Designing a minibinder for a DUF1987 domain-containing protein

The target is a DUF1987 domain-containing protein from Bacteroidota, possibly a single domain of it.

Target sequence: MEILTIEATNETPAVHLNASEGQFNFTGKSYPENVNEFYGSTLNYIQDYIKNPAEKTTLEFAWSYYNTATSKIMIKIIKELKTVVDAGKEFQINWHCKSSDELMIEKGEELKDLLDVNFSVIQF

Starting binder sequence: MSEEQKEKVPEFYSLLKELVDVAVELDDLGLFEEGMENVSGYWRAMKENPGDADELIEAVKKAIEYYKAKQ

Structure prediction before any mutation:
């Protein structure tokens, strides 16, 4: 599978999906005009990836902002990638947030408690 | 924290994870946001008042039953 790269805009994140390395990165702001349209290629890439995943899958989130529509897509992304554990592979989520962003830190701690996955809240 | 309360905290988080799954299923009914707001409220309540574990467990169980009935 080739690398999928989408450049950031003021309203959509930078996306970097690398199946050969098992690296899935989302950075920036996410409130796209049409969430399903923007994330459609990402979801298709992940659905193909999980058919033959790498030994370790790492999902990196570095949000400065995201809306409710993005949170729905994010949960779907997490659930699909988590299926690599059923195939005996490793899965890790890294939640990157500025130490000054108390709300984003809290959102990360909440997700860590709610999701049954290896999840690290990483402050920078 | 008592030995009994230590066992209830894992039970609470297990139920809360189930409520997340139910909230995801409610998206077709337009209720995902409401479901996740309840999840966040229960999560915060447990963080702030772990002594309320019995009440919070029952509240989450009732929320799960309520939302499943809407499906």
């Amino acid at each position: 599978m080739e690398i999928l790269t989408i450049e950031a805009t003021n309203e959509t994140p930078a996306v970097h999906l690398n199946a050969s390395e098992g690296q899935f990165n989302f950075t920036g702001k996410s409130y796209p005009e049409n969430v399903n349209e923007f994330y459609g290629s990402t979801l298709n890439y992940i659905q193909d990836y999980i058919k033959n995943p790498a030994e370790k899958t790492t999902l990196e989130f570095a949000w400065s902002y995201y809306n409710t529509a993005t949170s729905k897509i994010m949960i779907k992304i997490i659930k699909e990638l988590k299926t690599v554990v059923d195939a005996g592979k490793e899965f890790q989520i890294n939640w990157h947030c500025k130490s000054s962003d108390e709300l984003m830190i809290e959102k990360g701690e909440e997700l860590k408690d709610l999701l049954d996955v290896n999840f690290s809240v990483i402050q920078f | 924290m008592s030995e009994e309360q230590k066992e209830k905290v894992p039970e609470f988080y297990s139920l809360l994870k189930e409520l997340v799954d139910v909230a995801v299923e409610l998206d077709d009914l337009g209720l995902f946001e409401e479901g996740m707001e309840n999840v966040s409220g229960y999560w915060r309540a447990m963080k702030e008042n772990p002594g309320d574990a019995d009440e919070l467990i029952e509240a989450v169980k009732k929320a799960i039953e309520y939302y499943k009935a809407k499906q």

All structures and outcomes here are computed predictions, and none has been tested by experiment.

Each step edits the reference, the best binder so far, which is initially the starting design. What does V39N do, given that V39 in the binder's second helix rests against target L114? Computed binding goes down sharply, and the binder can no longer be placed reliably. Asparagine is close to valine in size but polar, so it probably suits a leucine neighbor poorly.

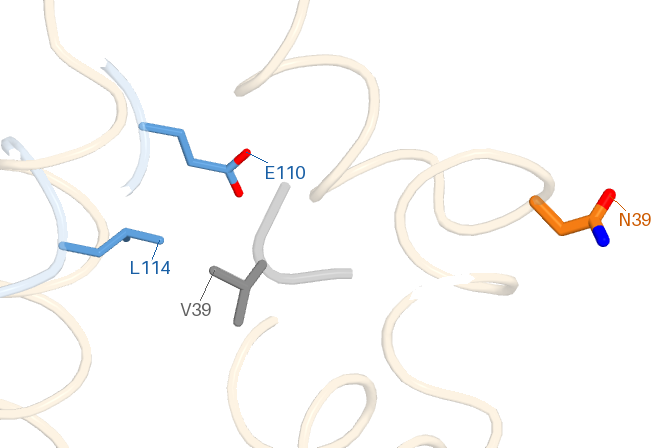
V39N, overlaid on the earlier pose, is shown by target E110 and L114, with the old side chain gray, the new one orange and target residues blue. Only one of the repeated predictions is pictured each time, with dashes for its possible hydrogen bonds; the text follows the consensus of the predictions, so the two can differ.

K17, in the binder's first helix, touches target L114 and forms a salt bridge with D116, while F32 in its second helix lies against target T68, K72 and I75. How does K17Y+F32S fare? The predicted loss is large, with no dependable binding pose. Giving up either the charge or the broad phenyl ring could be responsible.

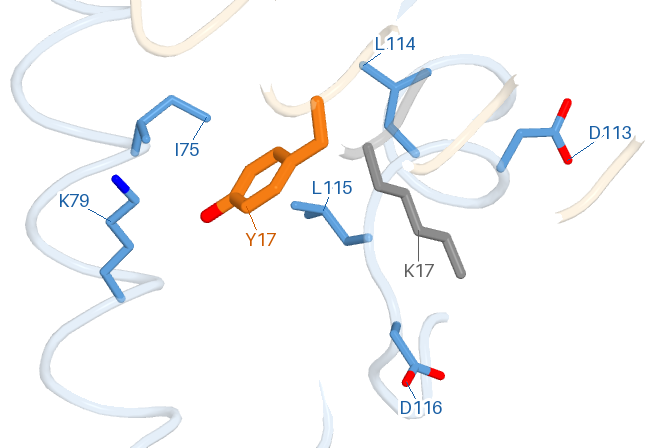
K17Y is shown with target I75, K79, D113, L114, L115 and D116.

What follows from R44I, where the second-helix arginine makes a salt bridge with target E106? The modelled interface deteriorates. Isoleucine keeps no regular contact with the target, which suggests that the reach and positive charge of arginine are useful beside this glutamate.

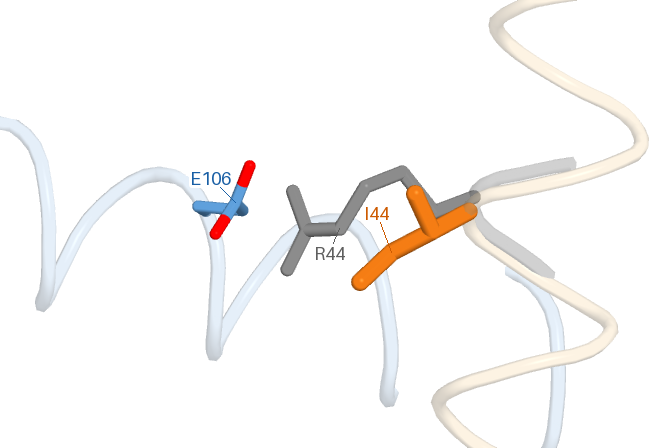
R44I is shown with target E106.

How does K17R affect the position where lysine meets target L114 and pairs with D116? Computed binding goes up, and this variant becomes the reference. Arginine lies against both L114 and D116 and hydrogen-bonds to the backbone of target D113, although the salt bridge is gone. Its long chain and flat, hydrogen-donating tip may fit the end of this target helix better.

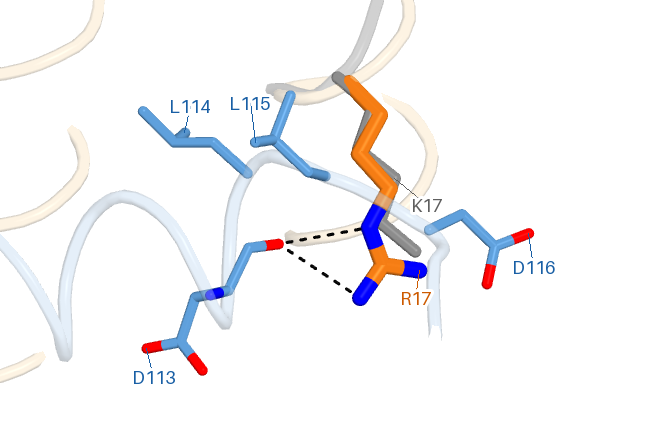
K17R is shown with target D113, L114, L115 and D116.

Binder R17 now meets target D113, L114 and D116. W43, in the binder's second helix, spreads across target E106, E109, E110 and D113 and hydrogen-bonds to the last. What comes of R17Y+W43K? It is expected to reduce affinity greatly, and the pose becomes uncertain. Lysine may be unable to replace the wide indole ring despite the acidic surroundings. However, Y17 appears in both this pair and K17Y+F32S, so it could account for the loss too.

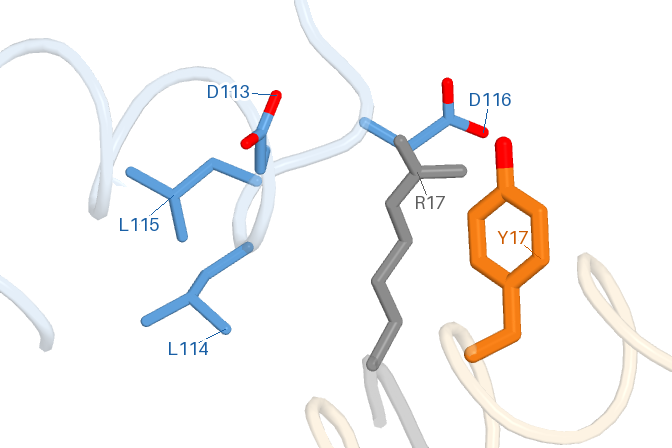
R17Y, overlaid on the earlier pose, is shown with target D113, L114, L115 and D116.

Binder L16 sits in the first helix against target L114. Does L16I change anything? It brings a predicted loss. Isoleucine still touches L114, so the contacts offer no explanation, though branching close to the backbone might fit the helix or its neighbors less comfortably.

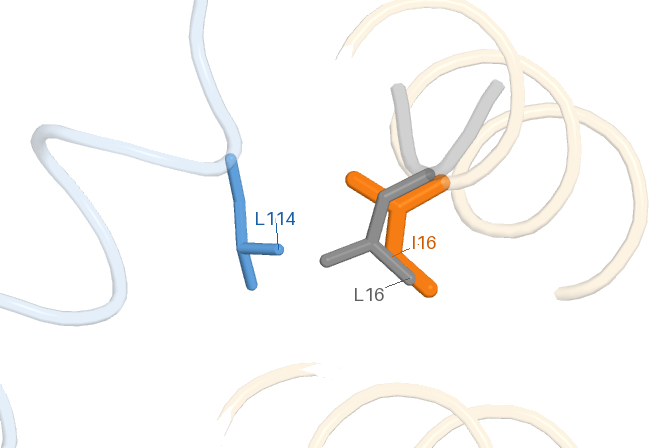
L16I is shown with target L114.

What about Y13N+R17N in the first helix, where Y13 leans on target D113 and R17 bonds to that residue's backbone while touching L114 and D116? Computed binding holds about level, and the reference stays. N13 still meets D113, N17 hydrogen-bonds to the backbone of target L114, and binder V20 gains a contact with target I75. The new interactions may make up for the old ones, though the separate effects of the edits are unknown.

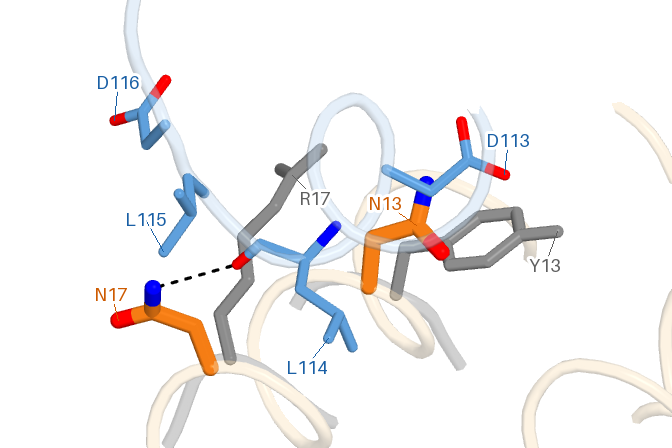
Y13N and R17N are shown with target D113, L114, L115 and D116.

D27, in the binder's loop, touches target K72 and forms a salt bridge with it, and M36 in its second helix just grazes target I75 and L114. Where does D27E+M36F lead? The modelled interface gets worse. E27 keeps the salt bridge and F36 makes fuller contact with I75 and L114, so nothing visibly lost explains it. The ring could crowd the interface, or the longer acid could disturb the loop.

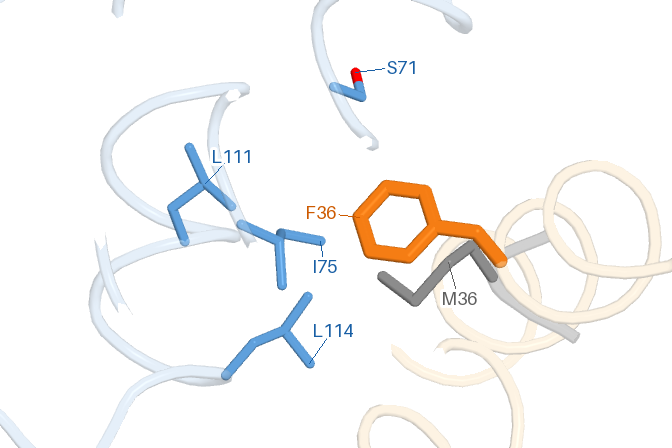
M36F is shown with target S71, I75, L111 and L114.

How does the second helix respond to V39G+K47L, with V39 against target L114 and K47 salt-bridged to target D113? A large loss is predicted, and the binder has no well-defined placement. Glycine removes the nonpolar side chain and tends to loosen helices, while leucine removes the charge. The result for V39N makes position 39 a plausible cause, without proving it.

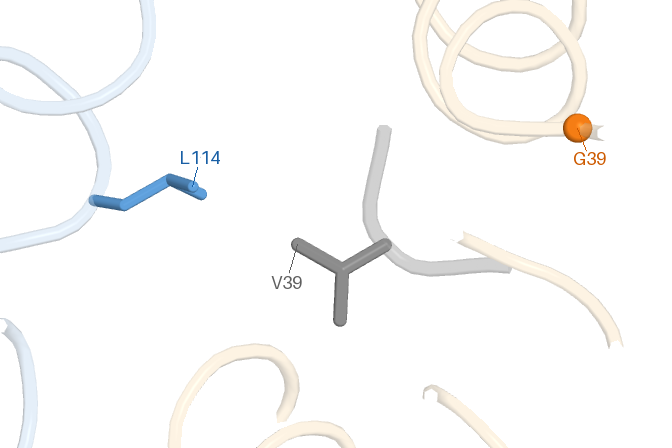
V39G, overlaid on the earlier pose, is shown with target L114.

What is the effect of R17H, replacing the arginine that touches target L114 and D116 and bonds to the D113 backbone? Computed binding goes down. Histidine retains all of these contacts, so they do not account for the difference. It is shorter and mostly uncharged, but the level result for Y13N+R17N argues against a strict need for length or charge.

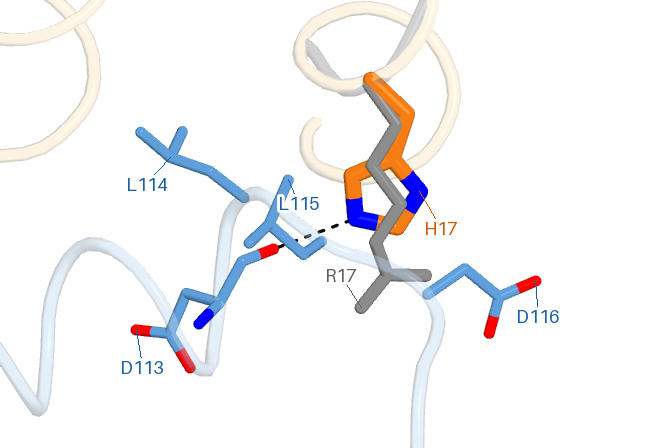
R17H is shown with target D113, L114, L115 and D116.

Binder K47 pairs its charge with target D113. What happens with K47Q? Expected affinity is essentially unchanged, and the edit is not kept. Glutamine only brushes D113, so the salt bridge appears dispensable. This strengthens the suspicion that glycine drove the loss in V39G+K47L, although leucine at 47 is never tested alone.

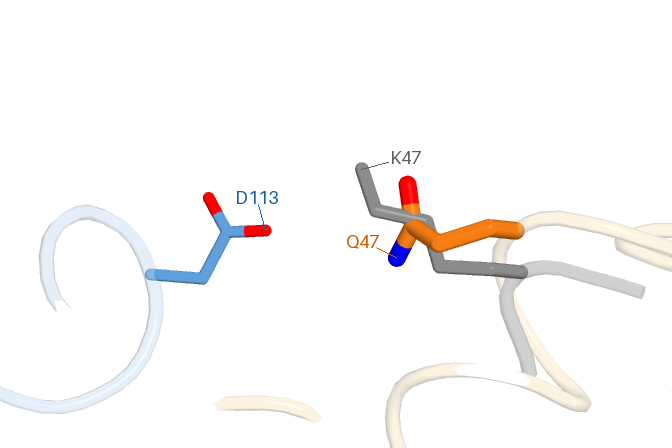
K47Q is shown with target D113.

How does L16K+R44T turn out, given that L16 contacts target L114 and R44 pairs with target E106? The modelled interface deteriorates severely, leaving no trustworthy pose. Lysine brings a charge to a nonpolar contact, and threonine cannot make the salt bridge. Both positions are sensitive to single edits, so both may contribute.

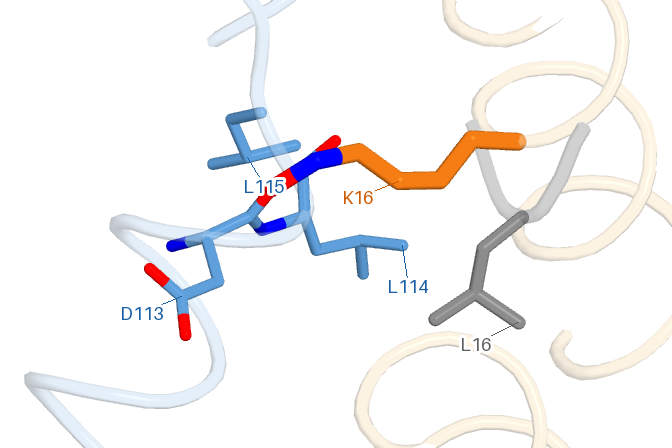
L16K is shown with target D113, L114 and L115.

Binder Y13 lies against target D113. What does removing its hydroxyl with Y13F do? Computed binding hardly moves, so the reference keeps tyrosine. Phenylalanine makes the same contact, suggesting that the hydroxyl adds little. Asparagine also maintains this contact in Y13N+R17N, so even the ring may be optional.

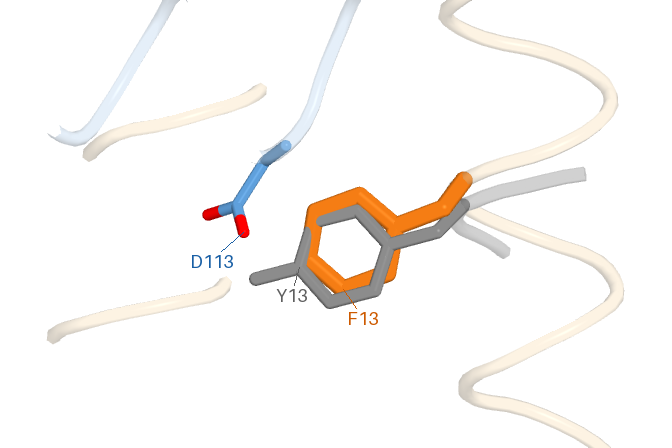
Y13F is shown with target D113.

In the binder's second helix, E33 touches target T68 and S40 hydrogen-bonds to target E110. What does E33R+S40H bring? The predicted gain is large, and both edits join R17 in the new reference. R33 still touches T68, while H40 keeps a hydrogen bond to E110 and also lies against E106 and E110. Elsewhere, binder V24 meets target I75 and K76, and binder L26 forms a backbone hydrogen bond with target K72, which D27 lets go.

Histidine probably covers the acidic surface more fully than serine, and the charge reversal at 33 may help the loop region settle differently. Neither edit is tested alone, so the credit belongs to the pair.

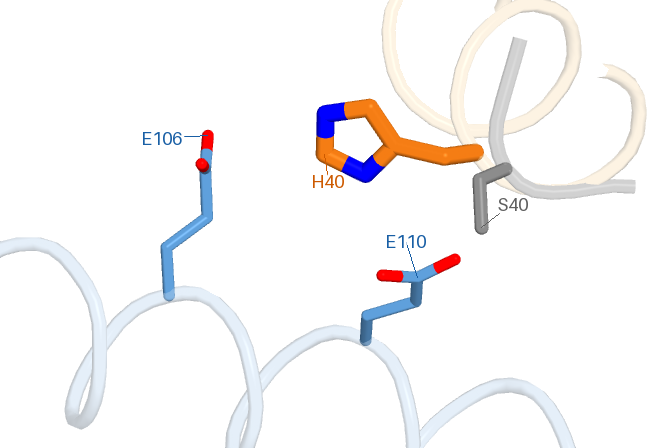
S40H is shown with target E106 and E110.

Binder F32 now nestles among target T68, S71, K72 and I75. How does adding a hydroxyl with F32Y play out? It is expected to reduce affinity. Tyrosine hydrogen-bonds to S71 and still touches T68 and K72, but leaves I75. The binder also loses its V24 contact with K76, its L26 bond to K72 and its L29 contact with T68, while D27 returns to K72. The new hydrogen bond apparently cannot repay the disturbed nonpolar fit.

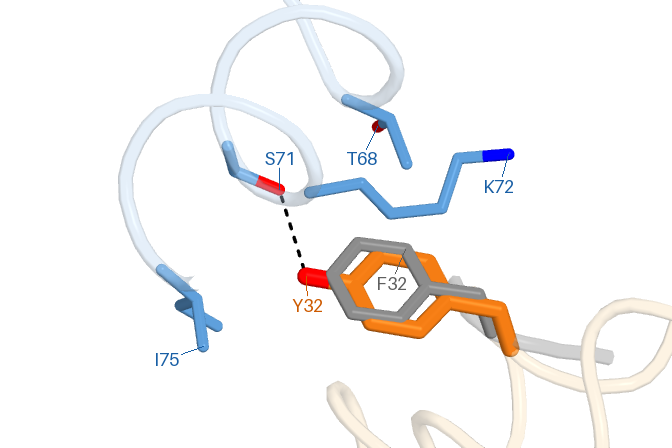
F32Y is shown with target T68, S71, K72 and I75.

Q5, early in the binder's first helix, has no lasting contact with the target. What results from Q5L? The modelled interface is about as good as before, and the edit is not carried forward. Leucine also stays clear of the target. Binder S2 and K6 pick up contacts with target D113, and binder M36 with target I75, while R17 loses its backbone bond to D113 and K47 its salt bridge. These shifts seem to balance out.

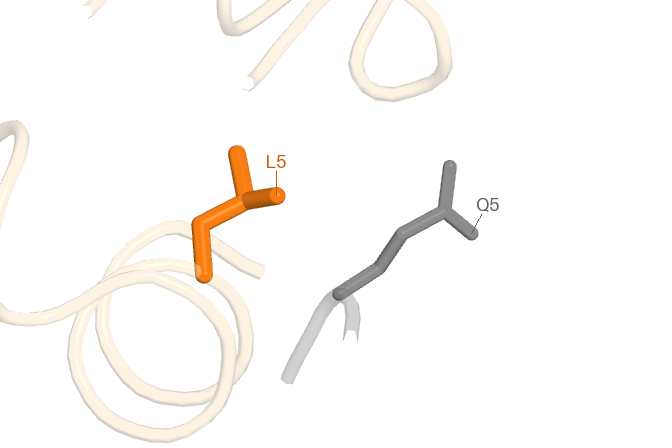
Q5L is shown with the old binder overlaid on the new pose and no target residue near enough to draw.

D28, in the binder's loop, likewise makes no regular contact with the target. What does D28S do? Computed binding falls. Serine does not engage the target either, but binder V24 loses target I75 and K76, L26 loses its bond to K72, and D27 pairs with K72 again. Aspartate may help shape the loop or cap the following helix, and so support the interface indirectly.

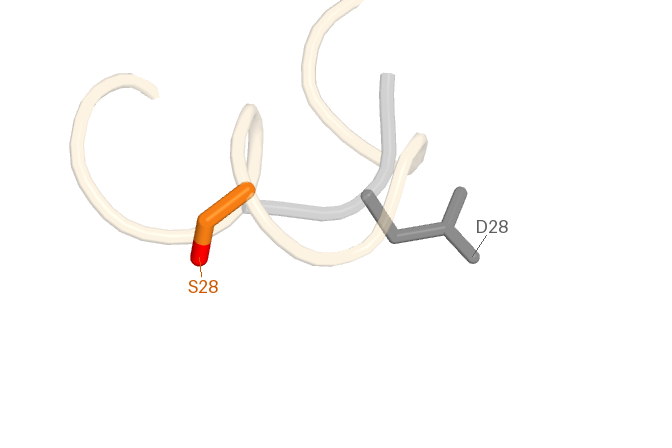
D28S is shown with the old binder overlaid on the new pose and no target residue near enough to draw.

The best design overall carries K17R+E33R+S40H. It has a confidently modelled interface and a large predicted gain over the start.

Final binder sequence: MSEEQKEKVPEFYSLLRELVDVAVELDDLGLFREGMENVHGYWRAMKENPGDADELIEAVKKAIEYYKAKQ

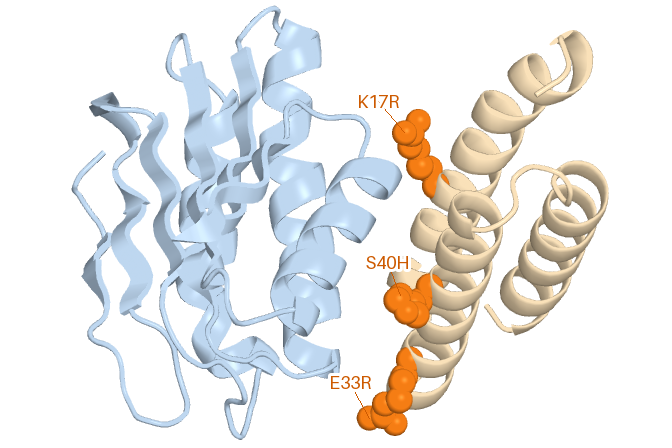
The final complex is shown with the target pale blue, the binder pale orange and the side chains that differ from the start as orange spheres.

The predictions favor nonpolar binder side chains around target L114, namely L16, V20 and V39. Polar or charged replacements at 16 and 39, or glycine at 39, appear only in designs with large predicted losses, and even isoleucine at 16 is unfavorable. Nearby, arginine is the best single choice tried at binder position 17, ahead of lysine and histidine, while tyrosine is suspect.

Against the target's acidic stretch of E106, E109, E110 and D113, the predictions favor broad rings that can hydrogen-bond, as in binder H40 and W43, along with the R44 salt bridge. H40 is supported only together with R33, and W43 is never varied alone. Binder positions 5, 13 and 47 look more forgiving.

Around target T68, K72, I75 and K76, the preferred arrangement has phenylalanine at binder position 32, V24 and L29 in contact, the L26 backbone bond to K72, and aspartate at 28. F32Y, D28S and the D27E+M36F pair are best avoided, as all lower computed binding even though each variant has a salt bridge to K72.